Side-chain replacements in a nanobody modelled against ribosomal protein bS20

A helical lysine, held by the backbone of the binder's CDR3 loop, stands out in the site that the starting nanobody occupies on its target, small ribosomal subunit protein bS20 from Planctomycetota. All structures and effects on binding described here come from computational prediction, and none from laboratory testing.

Target sequence: MPNIDSAKKRMRQDKKRHARNKWRKQRVREQIKTFLEALRVKDVAAAEAEYKKVCSILDKVSSTSTMHKNTAARKKSRLAARLNTLKAA

Starting nanobody (VHH, 126 residues): QVQLVESGGGLVQAGGSLRLSCAASGNIYPDDVMGWYRQTPGSQRELVATIFVYDLDSAGNTNYVDSVKGRFTISGDNAKNTVYLQMSSLKPEDTAVYYCNLEGDDEDTFGGKDYWGQGTQVTVSS

Here is the predicted structure of the unmutated complex.
């Protein structure tokens, strides 16, 4: 088999993998942004609801190659600290 | 990718003040962390102050090493993606190269990556 056909297959697989990673990254970042906006306006009930959604998407994405579970745990911990600061005020 | 450019270092007498600036360009996100580190020859870089990118305009949720609390203030301008370090009551032991840092992610995944500036020299004379 020519090396050209194998190279074309790898290129298509790389493009598909990059698109999935970018889509997953965008979803995570949108949810984190929504949570941070709830913190900015000091809406505790909204921030708590959005934090649960952040944890859910972090758990889902960290089951894929886009995010390691240690990274998900770190992001959860840092964002929880922000929520706890608002609730203590 | 992210590029960081520091400015504002120089020579100042003890008790004086300086303001360091770090302009960031590239893909910068609100949950990224920016900060200042400092290093003297023969030592490891040490943390000075950190702030979330989200908090640049409000100066909320900052961290400082104990030796600079009450003397240094980290702040920023979110519209310019710029972080500042206002240093006051400077002491000779504050003499170091100051580095800007951004704690972000690589391009393709959420693999963490540190970005560093070239550094700016601060010298405090007695």
């Amino acid at each position: 088999m020519p090396n050209i056909d194998s190279a074309k297959k790898r290129m298509r697989q790389d493009k598909k993998r990059h698109a999935r990673n970018k889509w997953r990254k965008q979803r995570v970042r949108e949810q984190i942004k929504t949570f941070l906006e709830a913190l900015r306006v000091k809406d505790v009930a909204a921030a708590e609801a959005e934090y649960k959604k952040v944890c859910s998407i972090l758990d889902k994405v960290s089951s894929t190659s886009t995010m390691h579970k240690n990274t998900a745990a770190r992001k959860k911990s840092r964002l929880a600290a922000r929520l706890n600061t608002l609730k203590a005020a | 990718q992210v590029q960081l450019v520091e400015s504002g270092g120089g020579l100042v007498q003890a008790g004086g003040s300086l303001r360091l600036s770090c302009a960031a360009s590239g893909n910068i996100y609100p949950d990224d962390v920016m900060g200042w580190y400092r290093q003297t020859p023969g030592s490891q870089r040490e943390l000075v102050a950190t702030i979330f990118v989200y908090d640049l305009d409000s100066a909320g949720n900052t961290n400082y090493v104990d030796s600079v609390k009450g003397r240094f203030t980290i702040s920023g301008d979110n519209a310019k993606n710029t972080v500042y370090l206002q240093m006051s009551s400077l002491k000779p032991e504050d003499t170091a190269v100051y580095y800007c840092n951004l704690e972000g992610d690589d391009e393709d995944t959420f693999g963490g990556k540190d970005y560093w500036g070239q550094g700016t020299q601060v010298t405090v004379s007695s």

Each chain is numbered sequentially, without an antibody numbering scheme. The lysine is target Lys25, and the surrounding helices add further basic residues, including Arg29, Arg40, Lys75, Arg78 and Arg82. Binder Asp31, Asp55, Glu103 and Asp105 form salt bridges on this surface, while binder Phe110 lies between target Lys25, Val28, Arg29, Thr66, Met67 and Lys75. Every replacement is made in the binder, and each mutant is built on and compared with the baseline, the best design up to that point.

1. D31V/Y54W ranks worse than the starting design. In the baseline, binder Asp31 pairs with target Lys75, and Tyr54 hydrogen-bonds to target Arg40 and the Leu36 backbone. Valine has no charge and tryptophan no hydroxyl, which may explain the decline, but the mutant has no reliable pose to inspect.

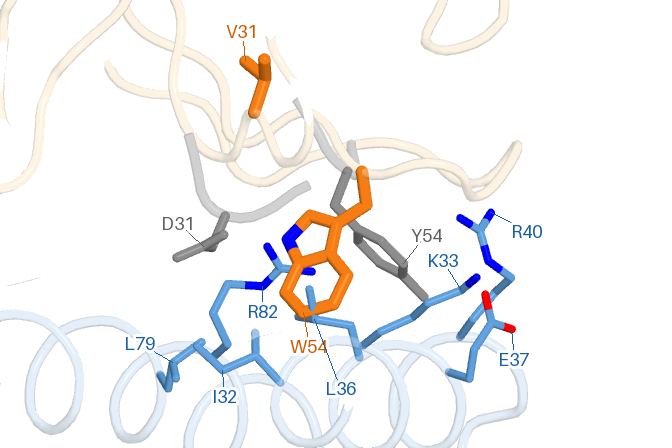
Y54W and D31V on the baseline pose near target Ile32, Leu36 and Arg40, with old side chains gray, new ones orange and target residues blue. Each close-up shows one of several predicted models, with close polar atoms joined by dashes; the description keeps to bonds found in a majority of the models.

2. S58W/D106N/F110Y is predicted to bind far more tightly and becomes the baseline. Binder Trp58 lies against target Arg40, where serine made no lasting contact; a broad aromatic ring suits an arginine side chain. Tyr110 leaves the phenylalanine's position to run along the target loop from Ser65 to His68, and its backbone hydrogen bond moves from Thr66 to His68. Asn106 keeps the backbone bond to target Lys25. The aromatic replacements are plausible contributors, although neither is tested alone.

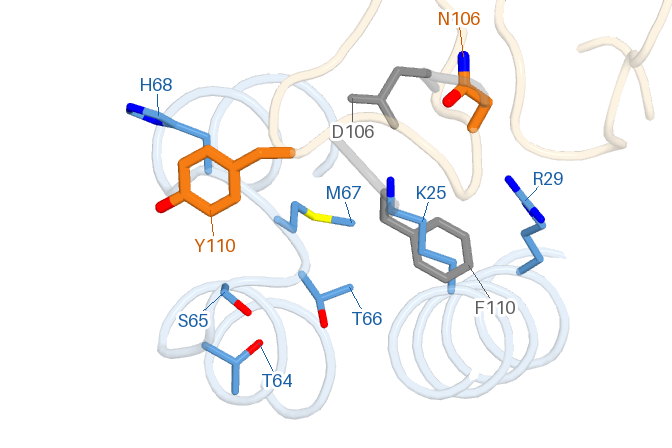
F110Y and D106N near target Lys25 and the Thr64–His68 loop, with the old binder overlaid on the new pose.

3. D31W/F52Q/D108H/Y110R is predicted to be severely damaging, and no dependable pose emerges. Binder Asp31 can no longer pair with target Arg29 and Lys75, and the Phe52 ring that covers target Leu36 and Leu79 gives way to a polar chain. Arg110 also brings positive charge toward a basic surface.

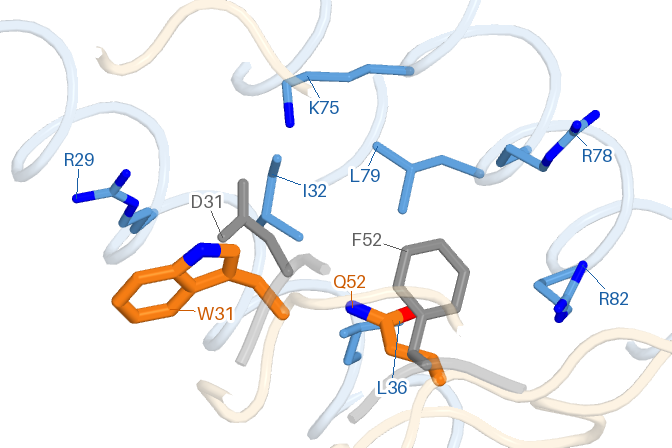
D31W and F52Q on the baseline pose near target Arg29, Leu36, Lys75 and Leu79.

4. With D108G/Y110Q, predicted binding is reduced. Binder Gly108 loses the aspartate's hydrogen bond to target His18, while Gln110 only grazes His68 and gives up the tyrosine's packing and backbone bond along that loop. CDR3 thus appears less well anchored at both positions.

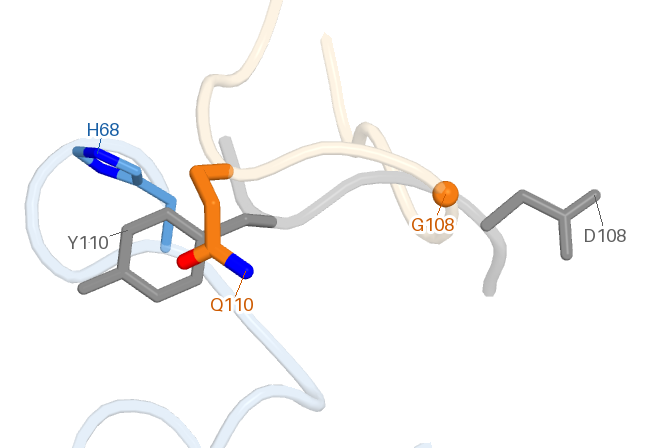
Y110Q and D108G near target His68, with the old binder overlaid on the new pose.

5. G104L/Y110L/G112S is predicted to destabilize the complex. Binder Leu110 keeps the backbone bond to target His68 but no longer covers Thr66 or Met67. Ser112 gains a hydrogen bond to target Arg74, and Leu104, like glycine, finds no consistent partner. The lost ring coverage may outweigh the new bond.

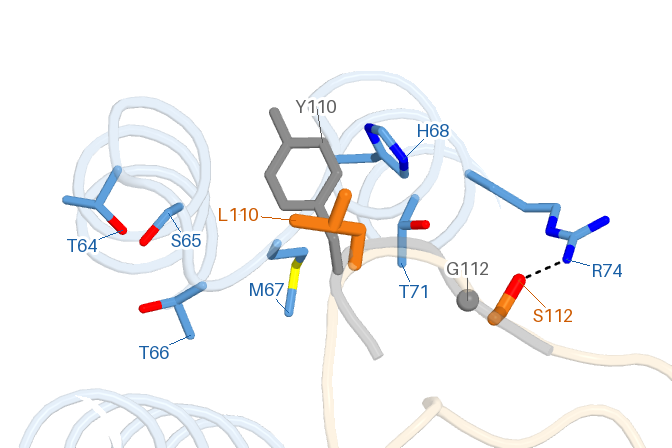
Y110L and G112S beside the target Thr64–His68 loop, Thr71 and Arg74.

6. P30V/D108L/T109H ranks much worse. In the baseline, binder Pro30 brushes target Leu36, Asp108 hydrogen-bonds to His18, and the Thr109 backbone engages Lys25. Leucine cannot make the His18 bond, and removing proline may loosen CDR1, but the mutant's placement is too uncertain to confirm either effect.

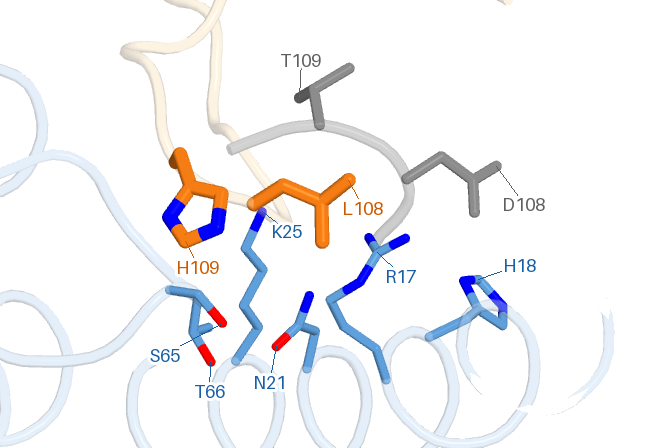
D108L and T109H on the baseline pose near target His18, Asn21 and Lys25.

7. Y29W/Y110W/D114N is predicted to be tolerated, ranking about level with the baseline, which is retained. The pose shifts, and binder Trp29 extends beyond the tyrosine's contact with target Arg29 to reach Lys25, Val28, Ile32, Met67 and Lys75, much of the patch once occupied by Phe110. Trp110 moves to target Asn70, and Asn114 loses the salt bridge to Arg74, which binder Asp105 takes up. Gains and losses seem to cancel.

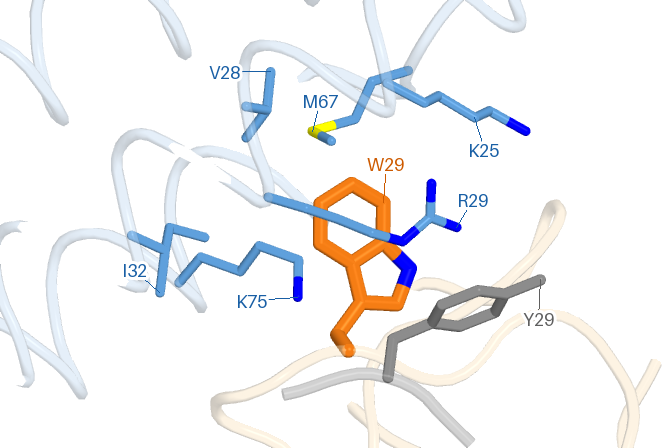
Y29W among target Lys25, Val28, Arg29, Ile32, Met67 and Lys75.

8. Y29D/E103T/D108T is predicted to bind far more weakly and cannot be placed with confidence. It removes the binder ring that rests on target Arg29 and the Glu103 charge that bridges Arg74 and Arg78, and it alters the partner of His18. A new acid at position 29 does not appear to compensate.

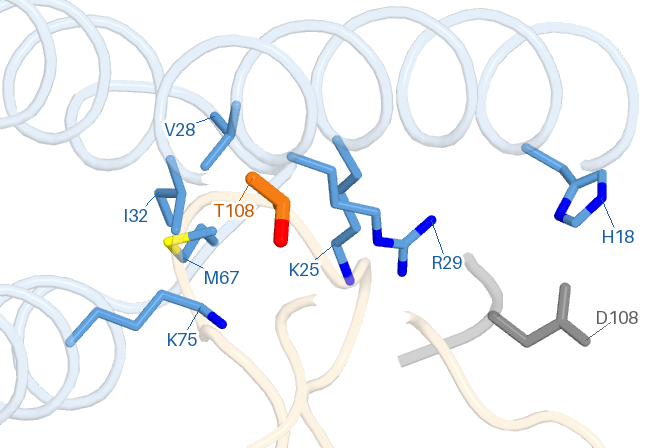
D108T on the baseline pose, with target His18, Lys25 and Arg29.

9. For E103W/D105E/N106F/D108E, predicted binding is greatly reduced, with no trustworthy pose. Binder Glu103 again loses its salt bridges, and a bulky ring replaces Asn106 beside target Lys25. The glutamates preserve charge, but their extra length may fit poorly where the aspartates meet target Lys25 and His18.

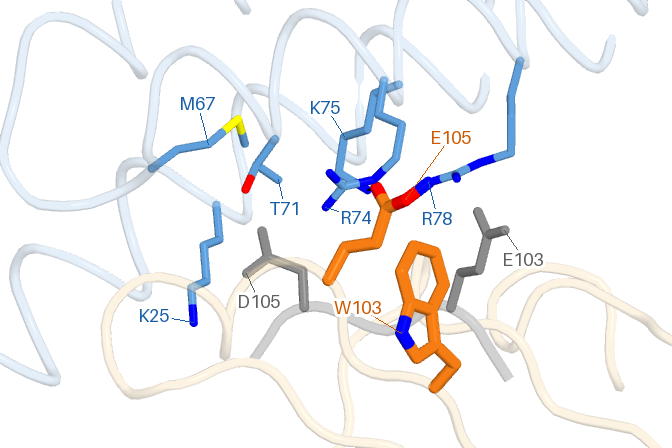
D105E and E103W near target Lys25, Arg74, Lys75 and Arg78.

10. T50L/F52Y/D114E ranks worse. Binder Leu50 trades the threonine's hydrogen bonds to target Arg82 for packing against Arg78. Tyr52 stays on target Leu36, Leu79 and Arg82 but leaves Arg78, and Glu114 fails to keep the salt bridge to Arg74 despite its unchanged charge. The lost polar contacts are a possible cause.

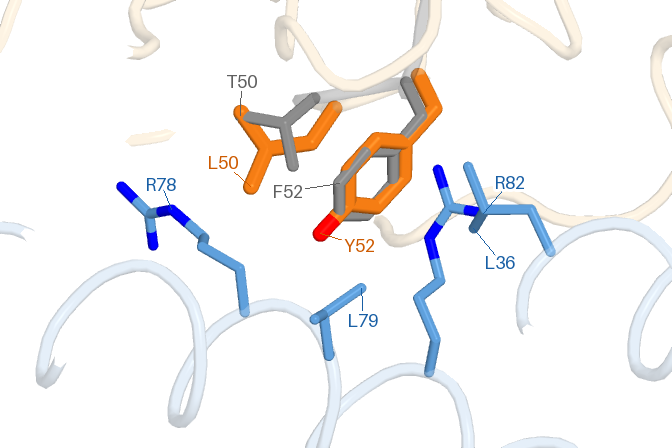
F52Y and T50L beside target Leu36, Arg78, Leu79 and Arg82.

11. D31K/D105E/Y110H is predicted to destabilize the complex severely. Lysine reverses the charge of binder Asp31, which faces target Arg29 and Lys75, so repulsion is likely. The acid paired with target Lys25 is also lengthened and the ring on the His68 loop made smaller. No reliable pose is available to separate these effects.

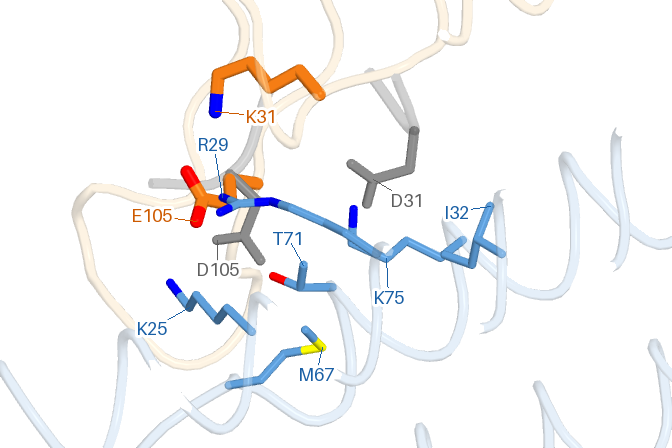
D105E and D31K on the baseline pose near target Lys25, Arg29 and Lys75.

12. Y29S/Y54A/W58S is predicted to be highly damaging and leaves the pose unresolved. In the baseline, binder Tyr29 rests on target Arg29 and Trp58 on Arg40, while Tyr54 lies across Lys33, Leu36 and Arg40 and hydrogen-bonds to Glu37. Serine and alanine are probably too small to cover this stretch of helix.

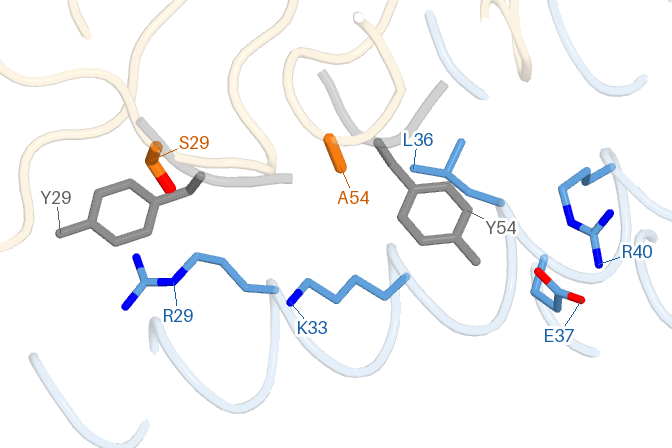
Y54A and Y29S near target Arg29, Lys33, Leu36, Glu37 and Arg40.

13. Y54R/E103L ranks far below the baseline and lacks a credible pose. Binder Arg54 could in principle pair with target Glu37, but it would sit between Lys33 and Arg40, while Leu103 cannot bridge Arg74 and Arg78. Both replacements raise the binder's net charge, which probably suits this target poorly.

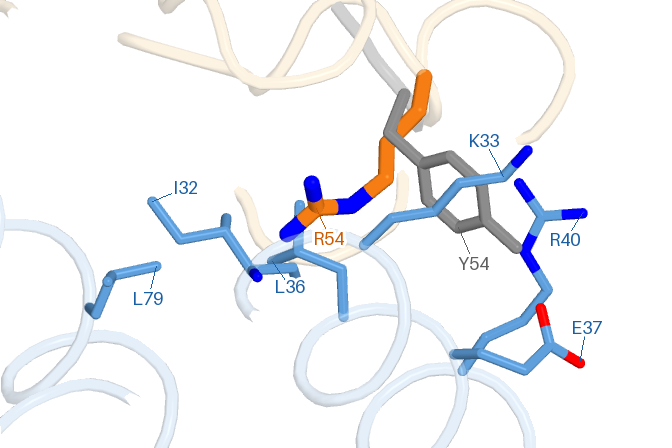
Y54R on the baseline pose near target Lys33, Leu36, Glu37 and Arg40.

14. F52L/Y54R is predicted to bind much more weakly, again without a dependable pose. Binder Glu103 is intact here, so its loss is not needed for a decline of this size. Both CDR2 rings that meet target Leu36 are gone, and leucine's hydrophobicity does not rescue the combination.

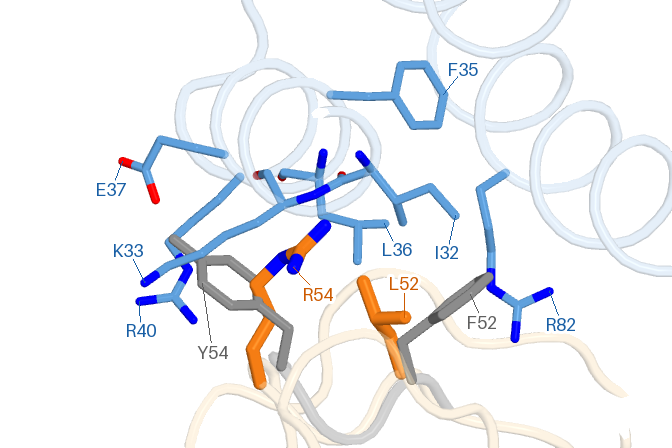
Y54R and F52L on the baseline pose near target Leu36, Arg40 and Arg82.

15. With F52W/D55A/Y110Q/D114E, predicted binding is sharply reduced and the placement is uncertain. Alanine removes the salt bridge from binder Asp55 to target Arg40, and tryptophan may crowd the site at Leu36 and Leu79. Gln110 and Glu114 have already accompanied lost contacts with target His68 and Arg74 in mutants 4 and 10.

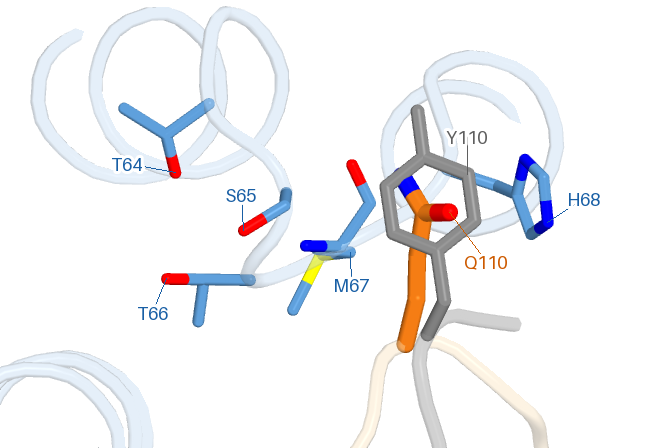
Y110Q beside the target Thr64–His68 loop.

16. F52Y/D57G is predicted to be advantageous and becomes the baseline. Binder Tyr52 packs against target Leu36, Leu79 and Arg82, as in mutant 10, suggesting that the decline there comes from the accompanying replacements. Gly57 gives up a salt bridge to target Arg40, and the Asp114 bridge to Arg74 and the Thr50 backbone bond to Arg82 also disappear. The contacts do not explain the gain.

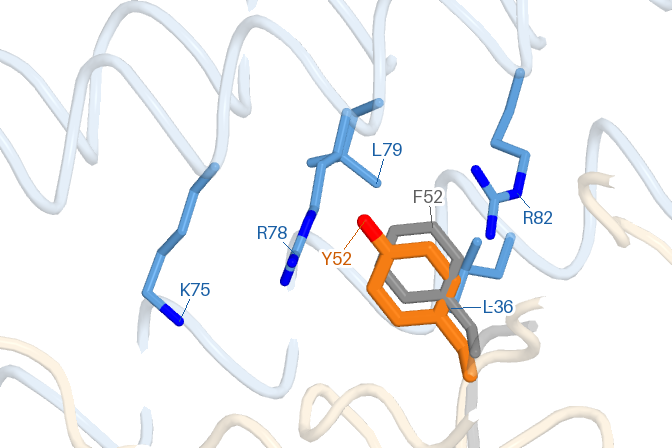
F52Y among target Leu36, Lys75, Arg78, Leu79 and Arg82.

17. T50V/E103Y ranks much worse, with no reliable pose. Valine matches the shape of binder Thr50 but lacks the hydroxyl that bonds to target Arg82, and tyrosine lacks the charge with which Glu103 holds Arg74 and Arg78. These arginines seem to need polar partners here.

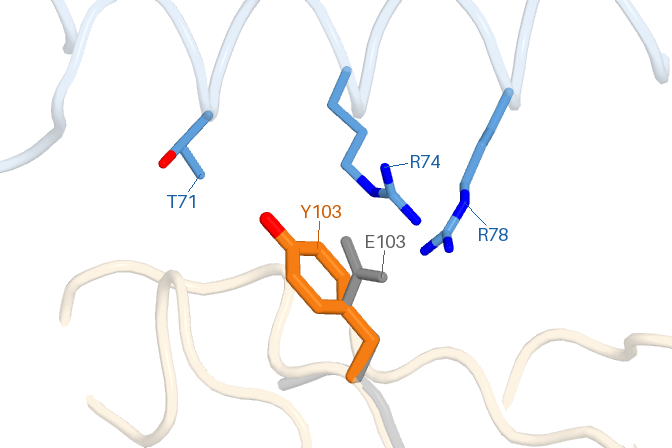
E103Y on the baseline pose near target Thr71, Arg74 and Arg78.

18. D105G/D108E/Y110F is predicted to bind more weakly. Binder Gly105 loses the salt bridge to target Lys25, and Glu108 loses the bond to His18. Phe110 returns to target Lys25, Val28, Arg29 and Met67, close to its starting position, suggesting that the tyrosine hydroxyl favors the His68 loop. The backbone bonds from binder Asn106 and Thr109 to Lys25 also vanish, though Glu107 gains one.

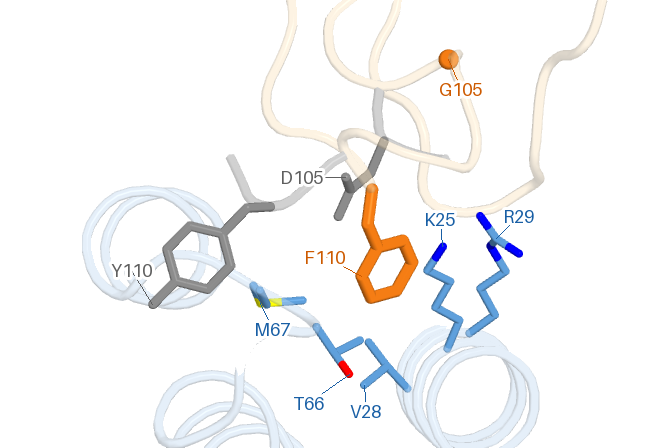
Y110F and D105G near target Lys25, Val28, Arg29 and Met67, with the old binder overlaid on the new pose.

19. With G57D/T109D/G111D/G112L, predicted binding is improved, and the mutant becomes the baseline. Binder Asp57 restores the salt bridge to target Arg40. Leu112 keeps the backbone bond to target Thr71 and adds packing against Thr71 and Arg74. Asp109 retains the backbone bond to target Lys25, Asp111 only brushes His68 and Thr71, and binder Glu107 gains a salt bridge to Arg29. Added packing and negative charge may both contribute.

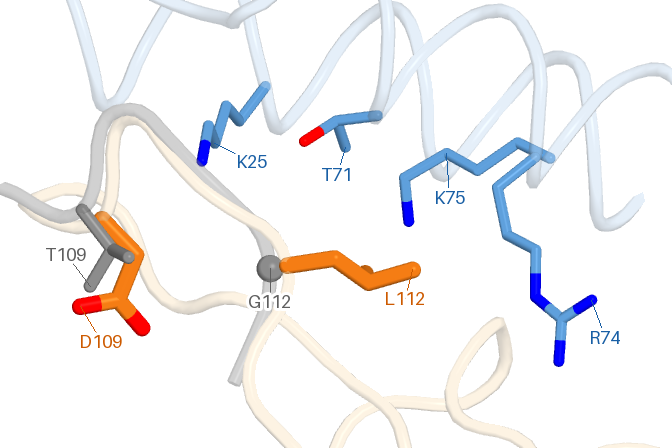
G112L and T109D near target Lys25, Thr71, Arg74 and Lys75.

Mutant 19 is the best design overall. It carries F52Y/S58W/D106N/T109D/F110Y/G111D/G112L relative to the start, ranks far better than that design and has a confidently predicted interface.

Final sequence: QVQLVESGGGLVQAGGSLRLSCAASGNIYPDDVMGWYRQTPGSQRELVATIYVYDLDWAGNTNYVDSVKGRFTISGDNAKNTVYLQMSSLKPEDTAVYYCNLEGDNEDDYDLKDYWGQGTQVTVSS

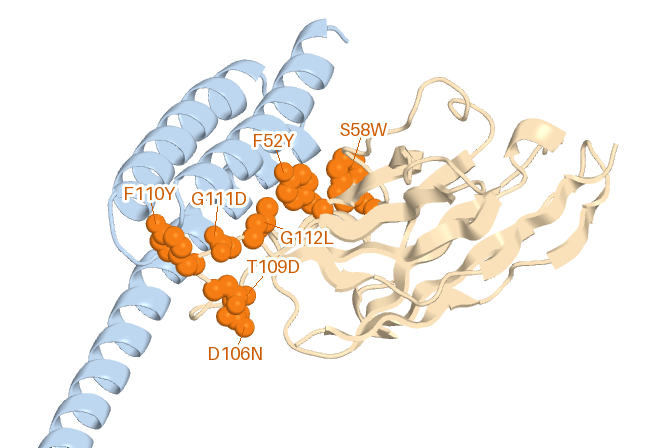
The final complex, with the target pale blue, the binder pale orange and side chains that differ from the start as orange spheres.

The predictions favor an acidic binder with well-placed aromatic rings, although no replacement is tested in isolation. Binder Asp31 pairs with target Arg29 and Lys75, Glu103 with Arg74 and Arg78, Asp105 with Lys25 and Lys75, and Asp55 and Asp57 with Arg40, though Asp57 appears dispensable. Short polar side chains suit binder positions 50 and 108, where threonine bonds to target Arg82 and aspartate to His18.

Rings are favored at binder position 29 against target Arg29, at 52 and 54 around Leu36, and at 58 against Arg40. Tyrosine is preferred at 110, along the target Ser65–His68 loop, and leucine fits at 112 against Thr71 and Arg74, with the CDR3 backbone holding Lys25. The predictions argue against adding positive charge, neutralizing Asp31 or Glu103, lengthening the contacting aspartates, and exchanging the interface rings for small or flexible side chains.